# Reading the interface between a minibinder and DOPA 4,5-dioxygenase

The starting design is an 82-residue minibinder that lays two helices against a helix and the adjoining loop of a bacterial DOPA 4,5-dioxygenase. Every structure and binding outcome here is computed, with no measurement behind it.

Target sequence: MSNVRTIRYYHAHLYYHDEQSLEQAHRLAAECAERFEVRVGRFHRQPVGPHPCWSCQLSFAPQSFGDIVPWLAIHRGDLDIFVHLGTDDDLFDHTQGVIWLGRSHPLKLEQFRQHRQG

Starting design: MSKKYRFRYKKNGKIYVIELSGKGIREYPEDEEDDYEYLSFLDYFYKRHKNNPKLMKKLDKQIDWFIEDLREDGEEVEPLKQ

Predicted starting complex, target first:
């Protein structure tokens, strides 16, 4: 069977928009890292990449999905979290391969679509 | 006192140093150490867990991943020796 996608990693992007929600995201990331094998990225104070607000990336192995994602859902408070799988297709990963904890947000996908029109 | 942990990286022609010391985990331009900022998550985690060897191993791993993130973003990163 061709075209079977292999999930190589997951990202969970903690969304925040001010210093108060940044502190909440900061605490959530620290508590997550205390309990699980999770790679904590930089805490941005500007939109980066496809993200419409400030964010921090958490990265983890597929084997940890069943532990980390439910934990994030329980402990996120008012934070929205954009979870996506990681494959070799960035557009798929950010369109079909997504899970939202809390409210969903429109993503800036232009960078992933440029090569589809060629 | 534990070993200092230092590395430098180059971004857009400017060189930064990241340093773990008794003062915390700080980032500063190489030629302007007084213009520093704390690396908020790493510094928070360090100060919270500096007396817990198990969690300090997790911090070491987070620092390694931070370095990998810089390299994946195209930054040139060099460890500094003690």
């Amino acid at each position: 069977m061709s075209n079977v996608r292999t999930i190589r990693y997951y990202h969970a992007h903690l969304y925040y928009h001010d210093e108060q929600s940044l502190e909440q995201a900061h605490r959530l990331a620290a508590e997550c890292a205390e309990r699980f094998e999770v790679r904590v990225g930089r805490f941005h104070r500007q939109p980066v990449g496809p993200h419409p607000c400030w964010s921090c990336q958490l990265s983890f192995a597929p084997q940890s999905f069943g532990d980390i994602v439910p934990w994030l859902a329980i402990h996120r408070g008012d934070l929205d979290i954009f979870v996506h799988l990681g494959t070799d297709d960035d557009l798929f990963d950010h369109t079909q391969g997504v899970i939202w904890l809390g409210r969903s947000h429109p993503l800036k996908l232009e960078q992933f679509r440029q090569h589809r029109q060629g | 006192m534990s070993k200092k942990y230092r590395f430098r990286y180059k971004k857009n022609g400017k060189i930064y140093v990241i340093e773990l010391s008794g003062k915390g985990i700080r980032e500063y331009p190489e030629d302007e150490e007084d213009d520093y900022e704390y690396l908020s998550f790493l510094d928070y985690f360090y100060k919270r867990h500096k007396n817990n060897p198990k969690l300090m191993k997790k911090l070491d791993k987070q620092i390694d991943w931070f370095i990998e993130d810089l390299r994946e973003d195209g930054e040139e990163v060099e460890p500094l020796k003690q």

On binder helix 1, F41 rests against target A29, A30, V40 and F43, while F45, R48 and H49 gather around target E34. On helix 2, K58 and Q62 hydrogen-bond to the target loop's backbone, W65 lies along that loop, and E68, D69 and E72 pair with target R39.

Each step alters the running best, initially this design. Changes are carried forward only when predicted binding improves.

## Around target R39 and E34

Problem 1. Does the E68W variant bind more tightly or more loosely than the running best?

Solution. Far more loosely, the prediction says. Binder E68, on helix 2, forms a salt bridge with target R39, and with tryptophan there the binder cannot be placed reliably. Trading a complementary charge for a bulky neutral ring is the likely cause.

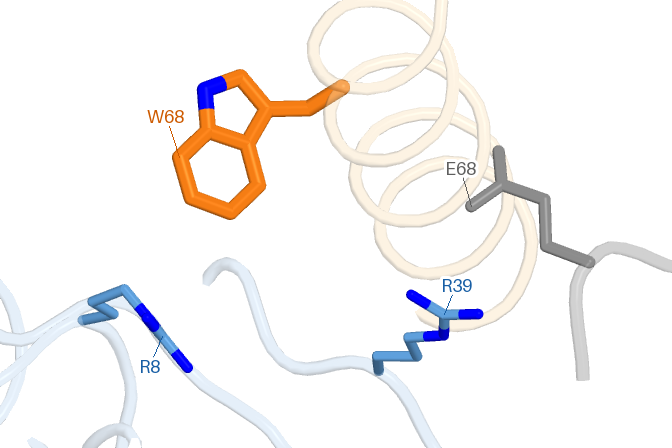
E68W overlaid on the earlier pose near target R8 and R39, with the old side chain gray, the new one orange and target residues blue. These views use one predicted model apiece and draw its polar contacts as dashes; only those that persist from model to model count as bonds in the text.

Problem 2. W65D with E68Y: a good idea or a bad one for binding?

Solution. A bad one, as predicted binding drops steeply. Binder W65 normally covers target E37, V38 and R39, and this variant finds no convincing position. It gives up both a broad ring at 65 and an acid at 68, so either loss could be responsible.

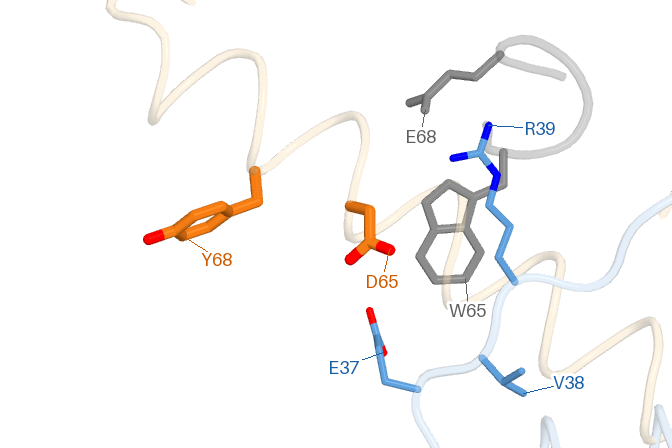
W65D and E68Y overlaid on the earlier pose, beside target E37, V38 and R39.

Problem 3. After W65Q and E68W, does binding go down?

Solution. Yes, computed binding falls a long way, and the binder's placement is again uncertain. E68W, which removes the charge facing target R39, does this by itself, so little can be learned about glutamine at 65.

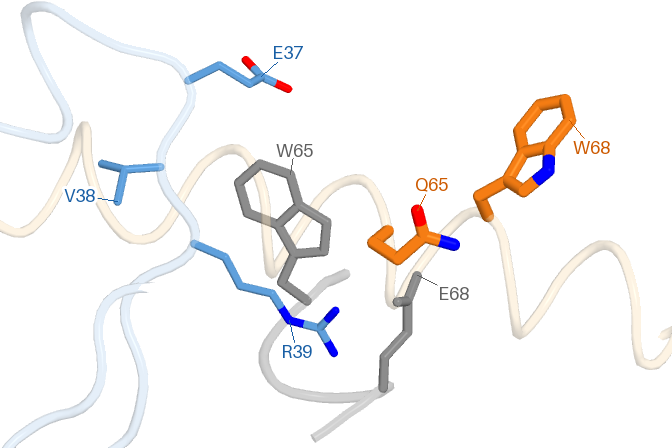
W65Q and E68W superimposed on the earlier pose, with target E37, V38 and R39.

Problem 4. Does the F45Y variant bind more tightly than the running best?

Solution. No, it is predicted to bind about as tightly. On helix 1, binder F45 leans on target E34, whereas tyrosine leans on target A30. Keeping an aromatic ring against the target helix seems sufficient, and F45 stays.

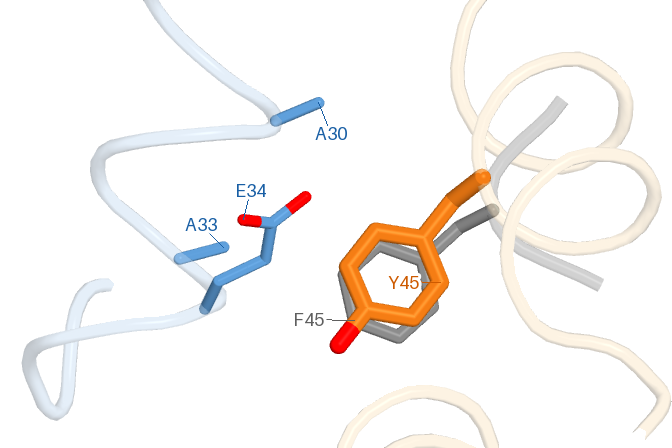
F45Y beside target A30, A33 and E34.

Problem 5. Is the design a worse binder after W65Y?

Solution. No, modelled binding is about the same. Tyrosine still lies against target R39 but lacks tryptophan's contacts with target E37 and V38, and binder Y44 leaves target H26. A smaller ring along the arginine apparently serves, but without a gain W65 is retained.

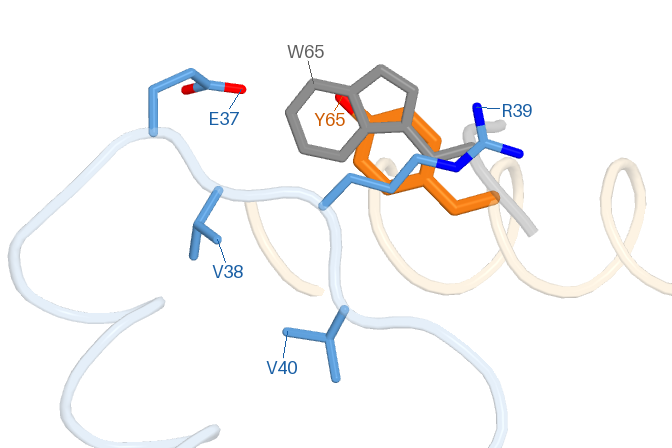
W65Y with target E37, V38, R39 and V40.

Problem 6. Do Q62V and D69A together make binding tighter or looser?

Solution. Much looser in the prediction, with no dependable docking. On helix 2, Q62 hydrogen-bonds to the backbone of target V38 and V40, and D69 pairs with target R39. Valine and alanine side chains can do neither job, although this step cannot separate their effects.

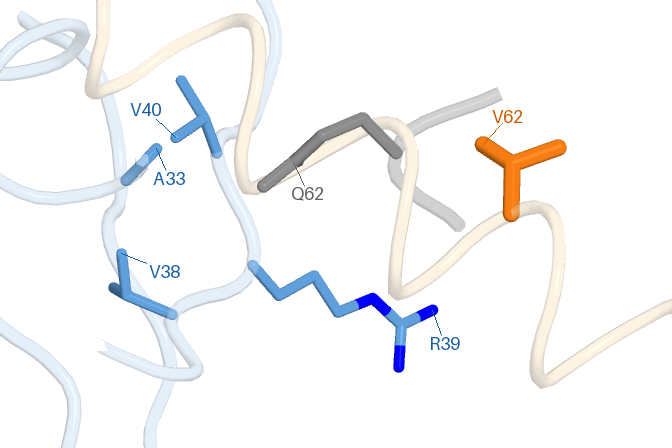
Q62V overlaid on the earlier pose, near target A33, V38, R39 and V40.

Problem 7. Is R48Y a good or a bad idea for binding?

Solution. Neither, really: expected binding holds steady, and R48 stays. This helix 1 arginine pairs with target E34 but sits near the positive target R27. Tyrosine only grazes target E31 and E34. Binder H49 also loses its hydrogen bond to target E34, and binder F66 its contact with target R42. Relief of charge repulsion may offset these losses.

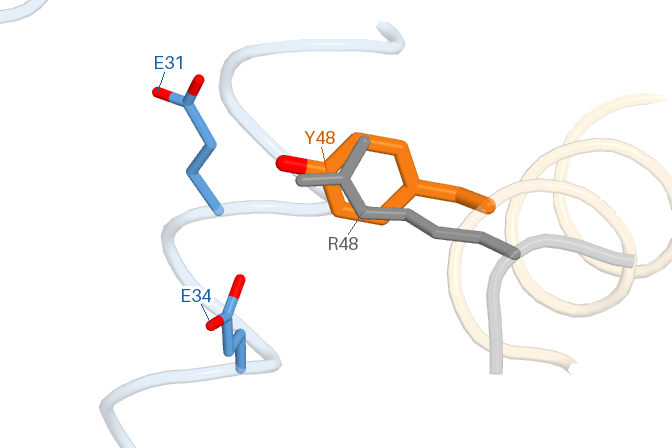
R48Y next to target E31 and E34.

## The target's loop backbone and nonpolar patch

Problem 8. Does binding go down after K58H?

Solution. Yes, predicted binding goes down sharply, and no trustworthy arrangement emerges. From helix 2, K58 stretches across target E34 to hydrogen-bond with the backbone of target F36. Histidine, shorter and mostly neutral, probably cannot reproduce that reach.

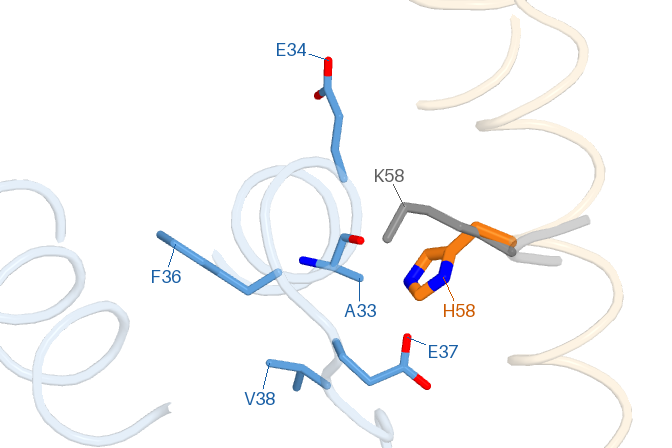
K58H among target A33, E34, F36, E37 and V38.

Problem 9. Does the F41R variant hold the target more tightly than the running best?

Solution. No, far less tightly as modelled. Binder F41 occupies a nonpolar patch formed by target A29, A30, V40 and F43, and the arginine variant has no well-defined placement. Burying a charge on that surface is probably too costly.

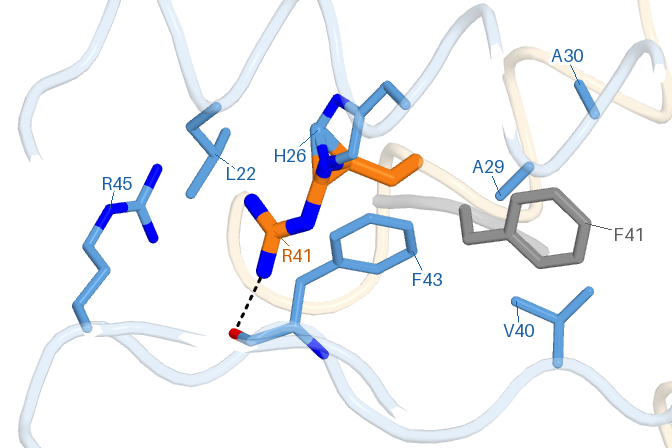
F41R with nearby target residues, including A29, A30, V40 and F43.

## The early turns of binder helix 1

Problem 10. Does S40E make this a worse binder than the running best?

Solution. No, it is predicted to bind better and becomes the running best. Binder S40 brushes target H26, while glutamate has no lasting target contact. Elsewhere, binder D34 gains packing and a hydrogen bond with target H44, plus a hydrogen bond to the backbone of target R45. Binder Y44, F66 and E72 lose their contacts with target H26, R42 and R39, respectively. The benefit may be indirect, through a shift in how helix 1 sits.

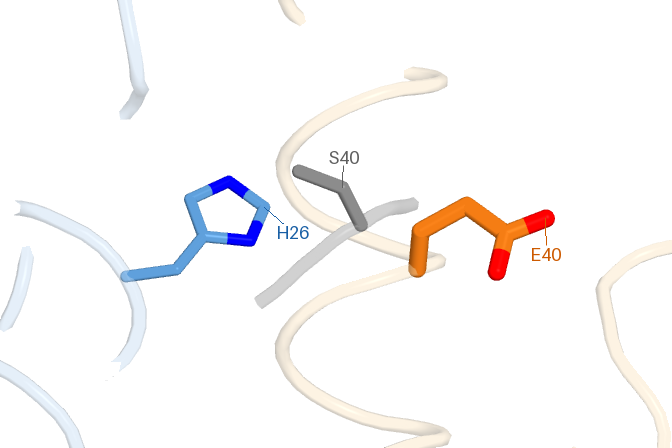
S40E beside target H26.

Problem 11. With S21P and E37D, is binding tighter or looser than in the running best?

Solution. Tighter, by computation, and both changes join S40E in the running best. Binder E37 lies against target L22 and F43 and hydrogen-bonds to target H26, whereas the shorter aspartate forms a salt bridge with target R45. Binder K11 also comes near the like-charged target R42. Binder position 21, in a loop, has no stable target contact either way. The new charge pair may help, as may loop stiffening by proline, but neither is tested alone.

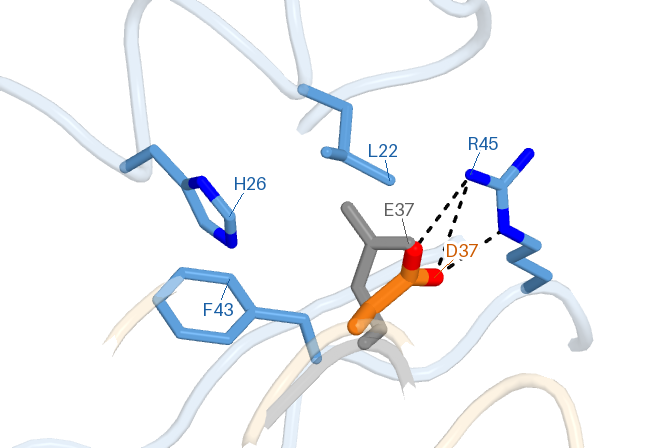
E37D with target L22, H26, F43 and R45.

Problem 12. D34K: good idea or bad idea?

Solution. Bad idea, since predicted affinity drops heavily. Binder D34 nestles against target R42 and H44 and hydrogen-bonds to target H44, Q46 and the R45 backbone. Lysine loses all this and brings a positive charge near target R42. This basic stretch appears to suit a short, negative hydrogen-bond acceptor.

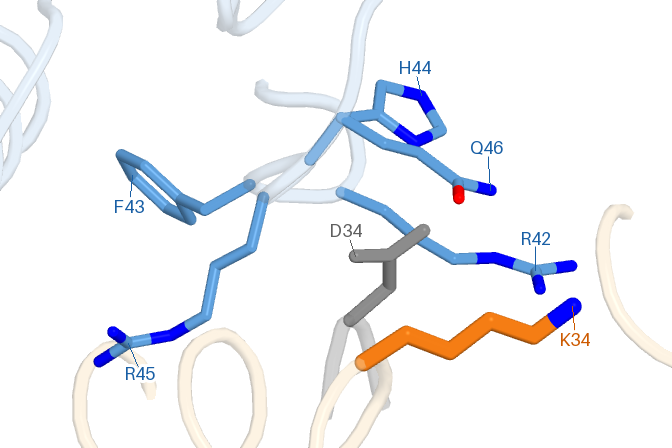
D34K beside the target stretch from R42 to Q46.

Problem 13. Does binding decline when D34K is combined with E40D?

Solution. Yes, modelled binding declines greatly. Binder K34 merely skims target F43 in place of aspartate's hydrogen bonds, and D40 hardly reaches target H26. Binder E33 and L55 also come away from target R45 and E34, respectively. D34K alone causes a large predicted loss, so the share of E40D is unclear from this step.

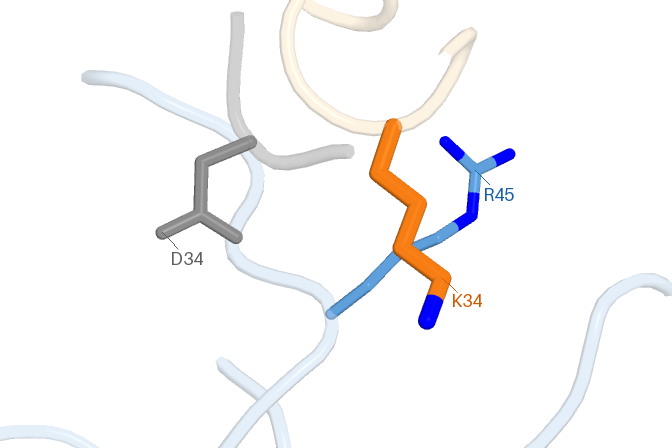
D34K near target R45, with the old binder overlaid on the new pose.

Problem 14. Does E40D alone give tighter binding than the running best?

Solution. No, predicted binding is much weaker. Binder E40 has no persistent target contact, and aspartate only brushes target H26. Binder D34 stops resting on target R42, while binder D37 and K58 gain packing with target F43 and E34, respectively. These shifts do not readily explain so large a loss, though aspartate's lower helix propensity might contribute.

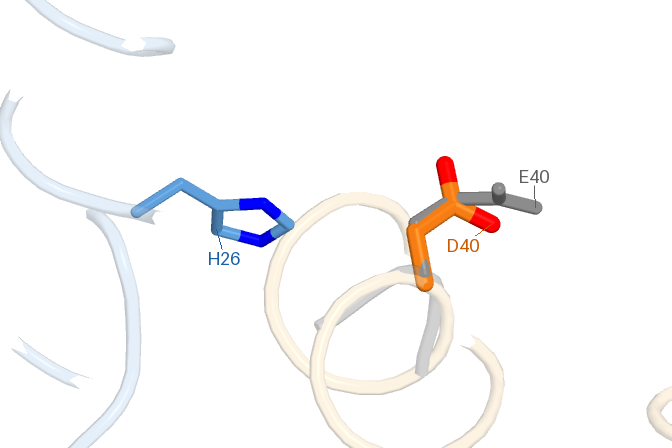
E40D next to target H26.

## The binder's loops

Problem 15. Is the design a poorer binder after K23E?

Solution. Yes, it is expected to bind worse. Neither lysine nor glutamate at this binder loop position keeps contact with the target, so the interface offers no explanation. Reversing the charge might disturb the binder's own electrostatics.

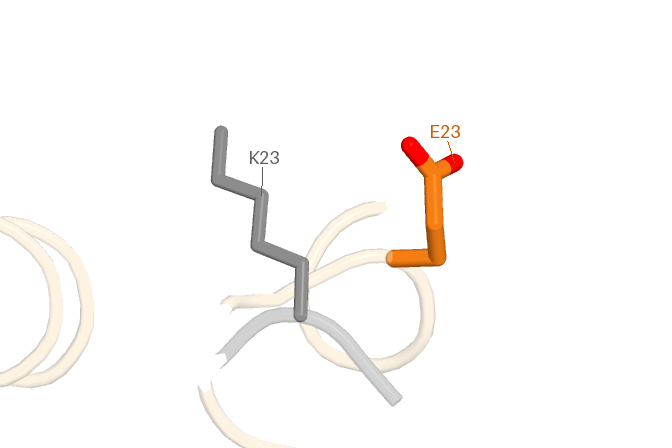
K23E, with no target residue close enough to draw.

Problem 16. Do N12D and D60E together tighten or loosen binding?

Solution. They loosen predicted binding greatly. Binder positions 12, in a loop, and 60, on helix 2, have no regular target partner before or after. Binder E33 even gains a salt bridge with target R45, so the contacts leave this result unexplained.

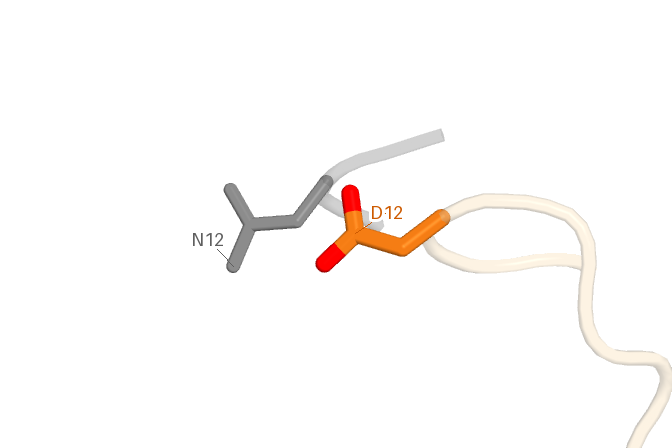
N12D, with no target residue within drawing range.

## Helix 1's aromatic face and the binder's sheet

Problem 17. Is pairing F45A with H49N a good or a bad idea?

Solution. A bad one, with a large fall in computed binding. Binder F45 covers target A33 and E34, whereas alanine scarcely meets target A30 and E34. Asparagine at 49 preserves histidine's hydrogen bond and packing with target E34. Binder K58 gains hydrogen bonds to the backbone of target E34 and R35, but binder D34 loses those to target R45 and Q46. The missing ring at 45 is a plausible cause, though it is not isolated.

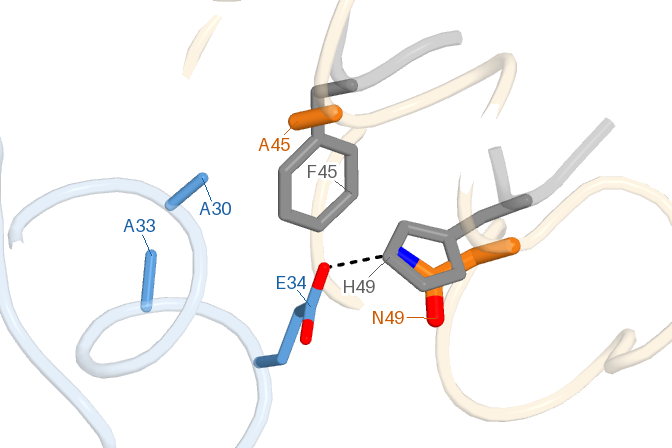
F45A and H49N facing target A30, A33 and E34.

Problem 18. After Y38I and F41H, does binding fall?

Solution. Yes, it is predicted to fall steeply. Binder Y38 lies along target V40 through F43 and hydrogen-bonds to the V40 backbone, while isoleucine keeps only the packing with target R42 and F43. Histidine at 41 retains phenylalanine's neighbours and adds target H26, and binder D37 gains contact with target F43. The lost tyrosine contacts, a polar ring on a nonpolar patch, or both may be responsible.

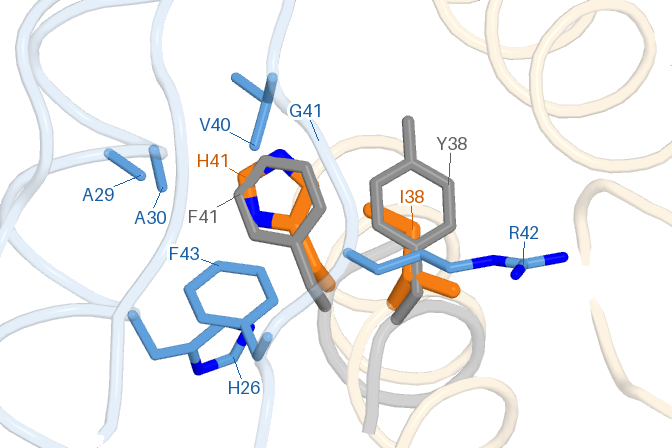
Y38I and F41H with target H26, A29, A30 and V40 through F43.

Problem 19. Does I18A leave a worse binder than the running best?

Solution. Yes, a far worse one by prediction. Binder position 18, on strand 2, has no sustained target contact with either side chain, and a new salt bridge between binder E33 and target R45 does not explain a loss. Trimming isoleucine may weaken the fold that supports the helices.

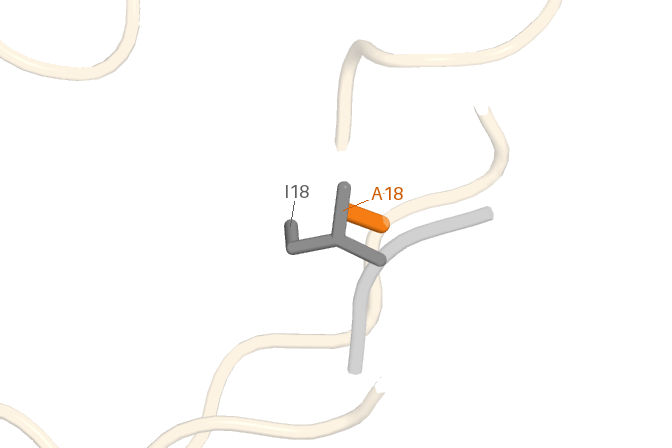
I18A, with no target residue near enough to show.

## What this target wants from a binder

The best design overall comes from step 11. It carries S21P, E37D and S40E and is predicted to bind far better than the start, with a confidently modelled interface.

Final design: MSKKYRFRYKKNGKIYVIELPGKGIREYPEDEEDDYDYLEFLDYFYKRHKNNPKLMKKLDKQIDWFIEDLREDGEEVEPLKQ

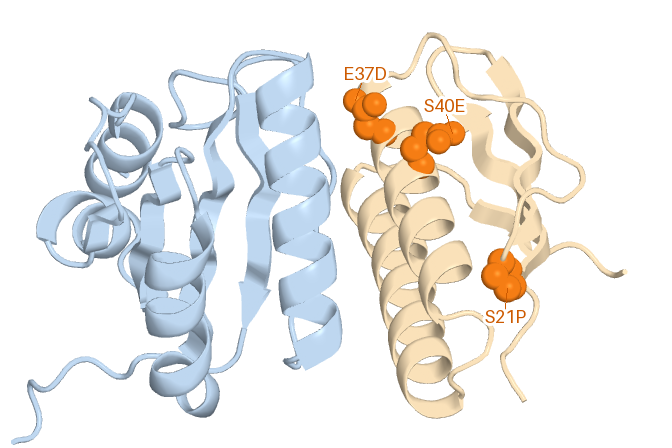
The whole final complex, with the target pale blue, the binder pale orange and side chains that differ from the start as orange spheres.

The predictions favor an aromatic centre on the binder: F41 on the target's nonpolar patch, Y38 along its loop, F45 against its helix and W65 over target R39. Tyrosine is tolerated at binder positions 45, 48 and 65 in the starting design. Binder K58 and Q62 supply long polar side chains that reach the target's backbone. The evidence for Y38 and Q62 comes only from their contacts and from paired changes.

Around that centre, the predictions favor acids facing the target's arginine-rich loop. Binder E68 and D69 meet target R39, binder D35 and D73 meet target R42, binder D37 meets target R45, and binder D34 hydrogen-bonds along target H44 to Q46. Glutamate is preferred to serine or aspartate at binder position 40, despite having no steady target partner.

The changes to avoid, on these predictions, are a positive charge at binder position 34 or 41, tryptophan at 68, histidine at 58, and the paired changes that strip rings or hydrogen-bonding groups from the interface. Positions away from the target also need care, since the predictions favor keeping binder I18 and K23.